# Designing a minibinder against the Thc operon regulatory protein

The target was the Thc operon regulatory protein of Cupriavidus oxalaticus, in a sequence that may cover only one domain. The binder was a 76-residue minibinder with two helices.

Target sequence: MSARTLQLGFRKSKNTTPMEYLRLLRLHGARADLQQARQGKGTVSAIALRHGFTHLSLFSREYRREFGELPSQTLRAASQDPQRG

Starting binder: MSEEEKEERIARAIERNARRYERRRRRLLRRLRRLLEAIERNEDDPELVAAADRVKEQMERLEREFVREWERIMAQ

The predicted pose of the binder on its target:
């Protein structure tokens, strides 16, 4: 777990409920999966569901609010990364 | 203890608690999914239904433990 993730946890814990903190942690987990995923039909929805998000439009909105981009944009950038081969 | 050191300690404890909860929740969800599939195949076998109910109860207990530990950490 990175130093940034530790700092995020502390600041969020001061200003949120335990269950809202879990939602944020799930968003970070979903982003990590998107950064490792290969682009394909339904990849965003599959990753969202894996992390417990059942409402895809809400997931996308919350994701954009947290990370400044849509989940599909994260997936596209990751699929274009040459290091993934 | 400096303010920065205290903040790091709290952040680690919060994260450790959340990771433990998510890991255990994921295991219980996998077990529940398998039980629900077996229930469907076996015409709602009462023994399988009871096992699924016990897993649901374990999930509820796990969430209460997570919240209690969160409150303990935040009271430091």
């Amino acid at each position: 777990m990175s130093a940034r993730t530790l700092q995020l946890g502390f600041r969020k814990s001061k200003n949120t409920t335990p269950m809202e903190y879990l939602r944020l942690l799930r968003l970070h987990g979903a982003r990590a999966d998107l950064q490792q995923a290969r682009q394909g039909k339904g990849t965003v929805s599959a990753i969202a569901l894996r992390h417990g998000f059942t409402h895809l439009s809400l997931f996308s909105r919350e994701y954009r609010r947290e990370f400044g981009e849509l989940p599909s944009q994260t997936l596209r950038a990751a699929s274009q990364d040459p290091q993934r081969g | 203890m400096s303010e920065e050191e205290k903040e790091e300690r709290i952040a680690r404890a919060i994260e450790r608690n959340a990771r433990r909860y998510e890991r255990r929740r994921r295991r219980l969800l996998r077990r529940l999914r398998r039980l629900l599939e077996a229930i469907e195949r076996n015409e709602d076998d009462p023994e399988l239904v009871a096992a699924a109910d016990r897993v649901k109860e374990q999930m509820e207990r796990l969430e209460r433990e997570f919240v209690r530990e969160w409150e303990r950490i935040m009271a430091q």

The site was mostly helical. It included the target's F10, S13, K14, P18, M19, Y21, L22, R26 and L49 to H51, along with loop residues such as T16, T17 and G52.

Nothing was measured in the lab: every structure was computed, and every effect was judged from the predicted interface. Each mutant was made from, and compared with, the best design so far, called the template. The first template was the starting binder, which could not be placed reliably on the target.

## A18I and E22L

With A18I and E22L together in helix 1, the mutant was expected to bind about as well as the template. In its model, I18 lay against the target's L6 and Y21, and the binder's L22 against the target's M1 and L25. These hydrophobic contacts brought no predicted gain, and neither mutation was kept.

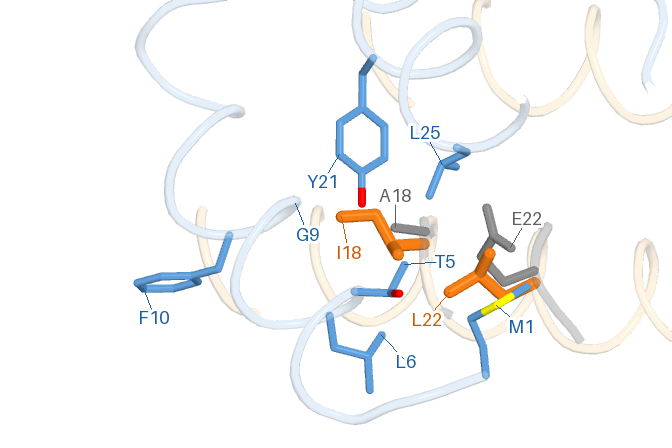
A18I and E22L near target M1, L6, Y21 and L25, with the old binder laid onto the new pose, old side chains in gray, new ones in orange and target residues in blue. These views use one predicted model apiece and draw its polar contacts as dashes; the description keeps to bonds found in a majority of the models.

## Y21H and L29N

Combining Y21H and L29N in helix 1 gave what was expected to be a stronger binder. The starting binder offered no dependable contacts for comparison, but H21 now rested on the target's L22, and N29 grazed its L49. Both side chains were more polar than those they replaced, though the gain could not be assigned to either alone. This mutant became the template.

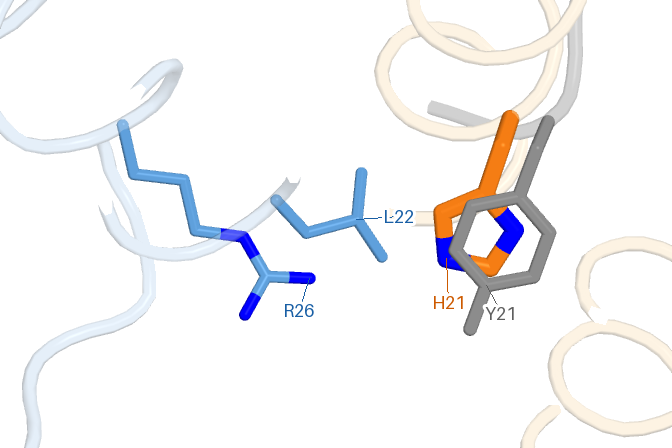
Y21H near the target's L22 and R26.

## E15R

The E15R mutant was expected to be a weaker binder. In helix 1, E15 had only brushed the target's L6 and Y21, and arginine made similarly faint contact with Q7 and Y21. The binder's A11 also lost its contact with the target's F10, so the charge reversal may have unsettled this end of the helix. E15 stayed.

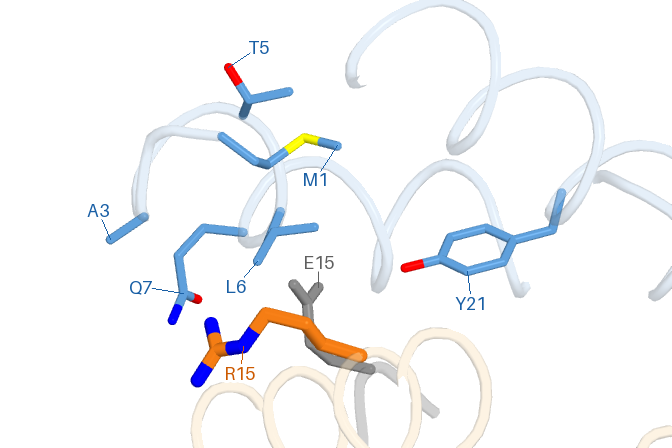
E15R near the target's L6, Q7 and Y21.

## R25H

R25H left the expected binding essentially unchanged. The binder's R25, in helix 1, had placed a positive charge close to the target's R26. Histidine, usually neutral, made only glancing contact with that arginine and the target's G52. Removing the like charge was apparently not enough in itself, and the mutation was not kept.

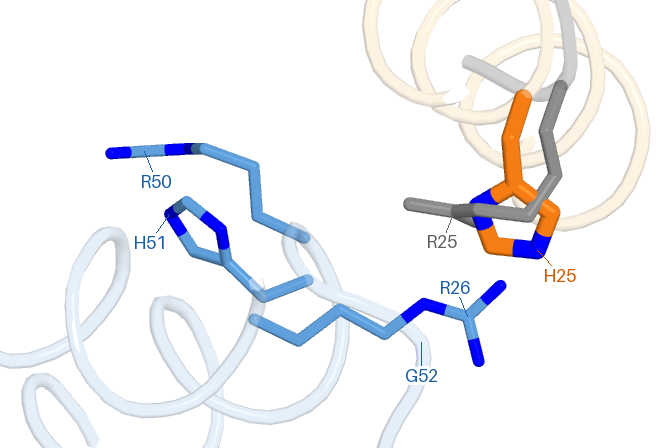
R25H near the target's R26, H51 and G52.

## F66I

A much weaker binder was expected from F66I. In helix 2, F66 had covered the target's P18 and L22, and with isoleucine the binder no longer had a reliable placement. Isoleucine is hydrophobic too, but shorter and branched, and probably could not span that surface as the flat ring did. F66 was retained.

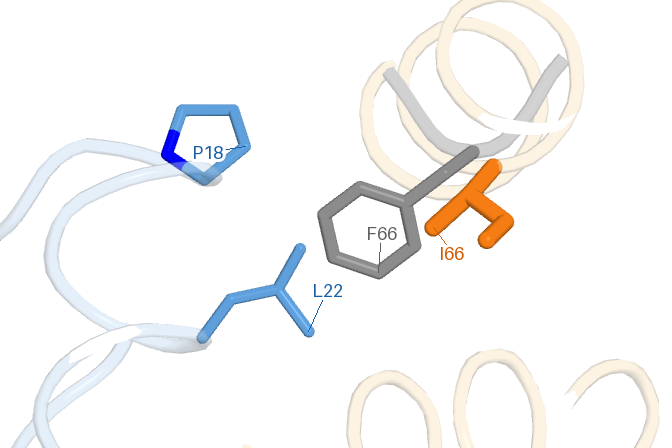
F66I near the target's P18 and L22, with the mutant laid onto the template's pose.

## A18Q

The mutant carrying A18Q was expected to be a far weaker binder. The methyl group of A18 had sat against the target's Y21, whereas glutamine left the whole pose uncertain. A longer, polar side chain plausibly had too little room there. Alanine stayed.

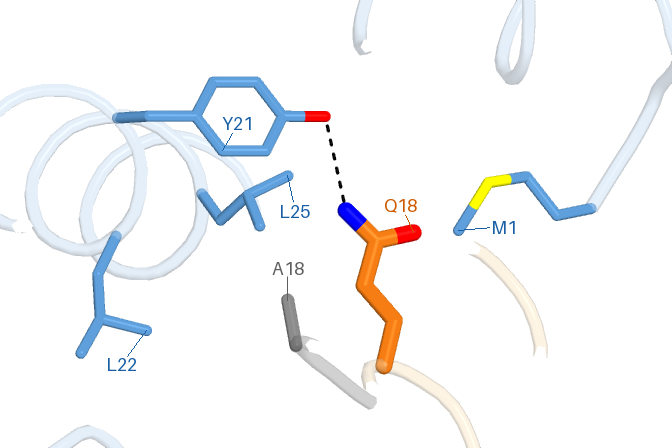
A18Q near the target's Y21, L22 and L25.

## F66M

F66M was expected to make a weaker binder, although the drop was smaller than with isoleucine. The phenylalanine's contacts with the target's P18 and L22 again gave way to an uncertain pose. Methionine's length and flexibility may have helped it compensate in part, but the two mutants together suggested that ring shape mattered beyond hydrophobicity. The template was unchanged.

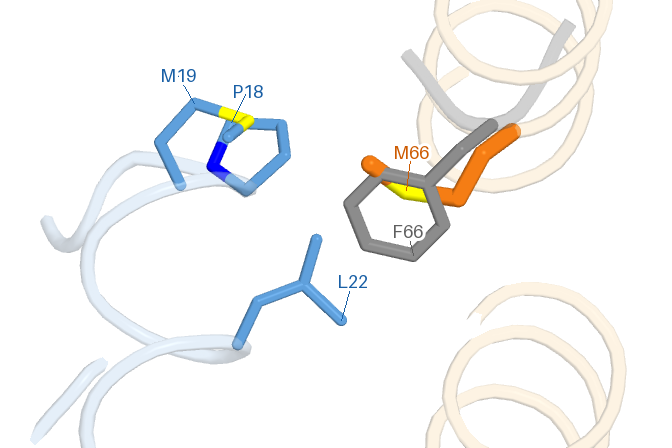
F66M near the target's P18, M19 and L22.

## E8Q and E22V

Together, E8Q and E22V produced a mutant expected to be a weaker binder, and no trustworthy pose emerged. In helix 1, E8 had only skimmed the target's Q7, while E22 had lain against the target's L22 and R26 and formed a salt bridge with that arginine. Valine cannot form this bridge, which made it the likelier cause, though the mutations were not tested separately. Both were dropped.

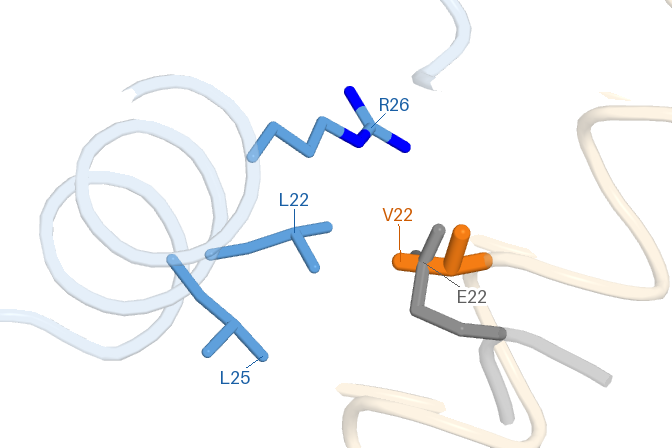
E22V near the target's L22, L25 and R26.

## E15N and E22Y

The pair E15N and E22Y was expected to give a much weaker binder, whose position on the target was unresolved. E15 had made light contact with the target's L6 and Y21, and E22 had supplied the salt bridge to its R26. The result again fitted a need for an acid at binder position 22, but E15N could have contributed, since E15R alone had been unfavorable. Neither was carried forward.

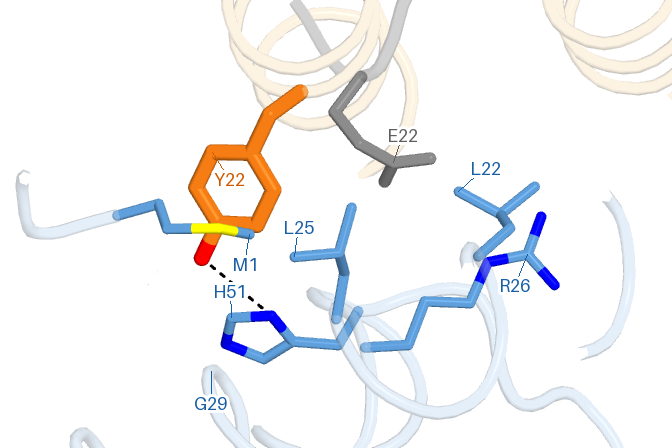
E22Y near the target's L22, L25, R26 and H51.

## R25W

With R25W, the design was expected to be a stronger binder. Where arginine had faced a like charge, tryptophan lay against the target's R26, H51 and G52. The binder's N29 also gained a hydrogen bond to the backbone of the target's L49. Since histidine had removed the charge without benefit, the gain probably came from the broad indole ring, which suits the flat faces of arginine and histidine and the exposed backbone at a glycine. This mutant became the template.

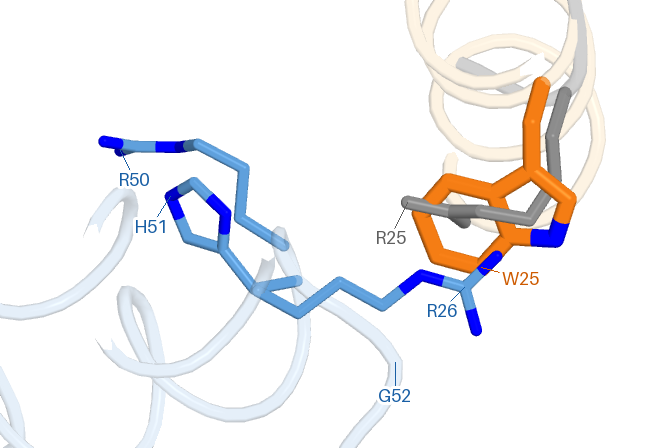
R25W near the target's R26, H51 and G52.

## W25Y and W70Y

A far weaker binder was expected when W25Y and W70Y were made together, and the binder could no longer be positioned with confidence. W25 had covered the target's R26, H51 and G52, and W70, in helix 2, its T17, P18 and Y21. Tyrosine's smaller ring may have covered too little at either site or both. The two tryptophans stayed.

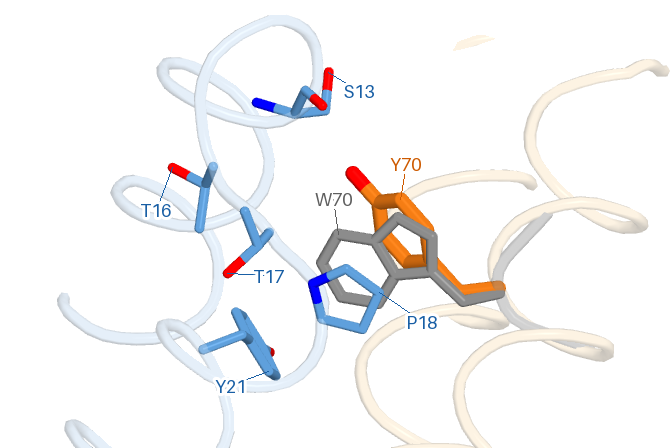
W70Y near the target's T17, P18 and Y21, with the mutant laid onto the template's pose.

## R26Y

The binder mutation R26Y was expected to yield a much stronger binder. This helix 1 arginine had made no consistent contact with the target. Tyrosine both leaned on the target's H51 and hydrogen-bonded to it, a natural pairing for side chains that are each aromatic and polar. An idle position had thus extended the patch beside W25, and the mutant became the template.

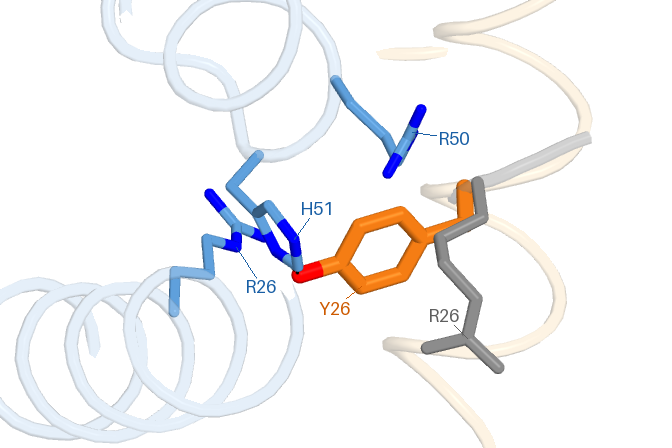
The binder's R26Y near the target's R26, R50 and H51.

## E71Y

No real change in binding was expected from E71Y. In helix 2, E71 had no persistent contact, and tyrosine reached the target's P18. The binder already covered that proline, so another ring may have had little to add. The mutation was left out.

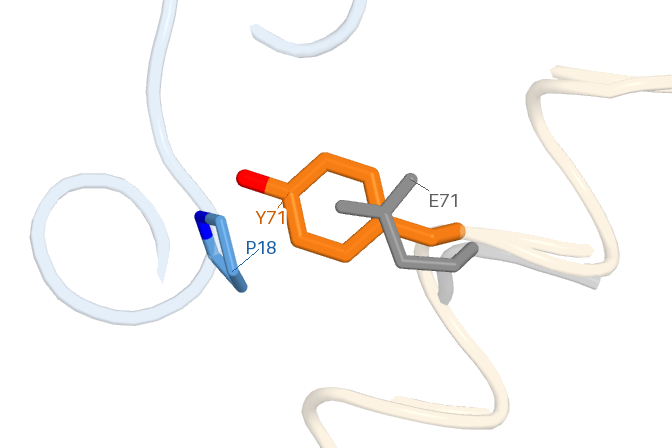
E71Y near the target's P18.

## A18L

A18L resulted in a mutant expected to be a weaker binder. Leucine kept alanine's contact with the target's Y21 and added L25. Elsewhere, the binder's I10 gained the target's F10 and its V67 gained the target's M19, but its I14 lost the target's Y21. The extra bulk seemed to shift the binder, which, like A18Q, pointed to a tight space. A18 was retained.

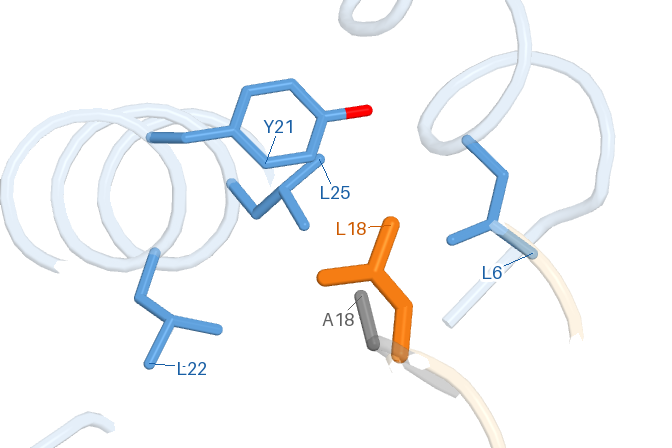
A18L near the target's Y21, L22 and L25.

## E40A

The E40A mutant was expected to be neither a stronger nor a weaker binder. Neither glutamate nor alanine at this helix 1 position made lasting contact with the target, consistent with a place outside the interface. The template stayed as it was.

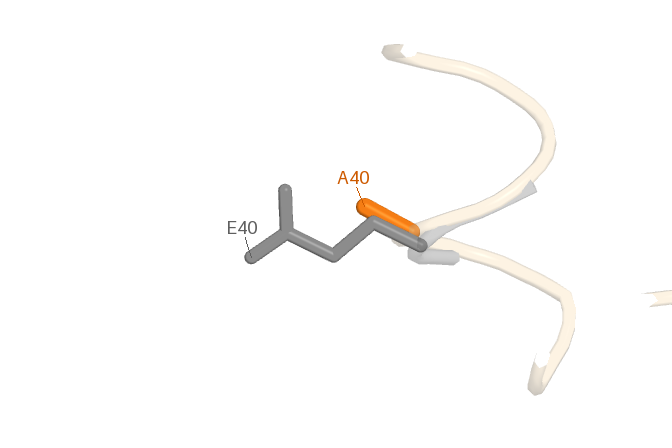
E40A, with no target residue close enough to be drawn.

## H21F

After H21F, the design was expected to be a far weaker binder. Phenylalanine still touched the target's L22, as histidine had, but the neighboring binder residue E22 lost both its contact with that leucine and its salt bridge to the target's R26. The larger, nonpolar ring may have disturbed the fit that E22 needed, a reading also compatible with the starting binder's tyrosine here. H21 was kept.

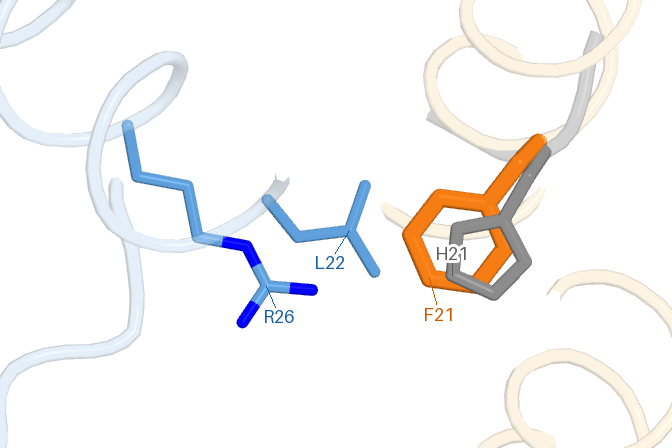
H21F near the target's L22 and R26.

## The final design

The best design carried Y21H, L29N, R25W and R26Y, all in helix 1. It had a confidently modelled interface and was expected to be a much stronger binder than the starting design.

Final binder: MSEEEKEERIARAIERNARRHERRWYRLNRRLRRLLEAIERNEDDPELVAAADRVKEQMERLEREFVREWERIMAQ

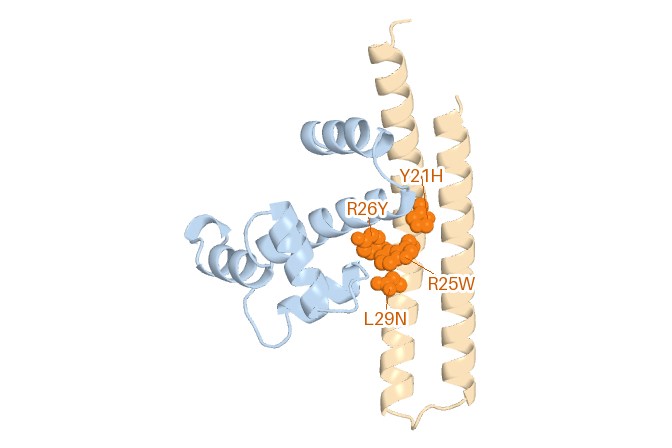
The whole final complex, with the target in pale blue, the binder in pale orange and the side chains that differ from the start as orange spheres.

## What the predictions favored

The predictions favored large aromatic side chains on two target patches. Around the target's P18, Y21 and L22, these were the binder's F66 and W70, although W70 was never changed alone. Around the target's H51, they were a broad ring at binder position 25 and a hydrogen-bonding ring at 26, with N29 bonding to the backbone of the target's L49 and R50.

Between the patches, the models favored a small alanine at binder position 18 against the target's Y21, histidine at 21 against its L22, and, on less direct evidence, glutamate at 22 to pair with its R26. The binder's E7 made a further salt bridge, to the target's K14, but was not tested.

The changes to avoid were bulk at binder position 18, phenylalanine at 21, aliphatic replacements at 66, arginine at 15 and, probably, loss of the acid at 22. Added hydrophobic contact did not by itself improve predicted binding, and could cost more than it gave when it displaced existing interactions.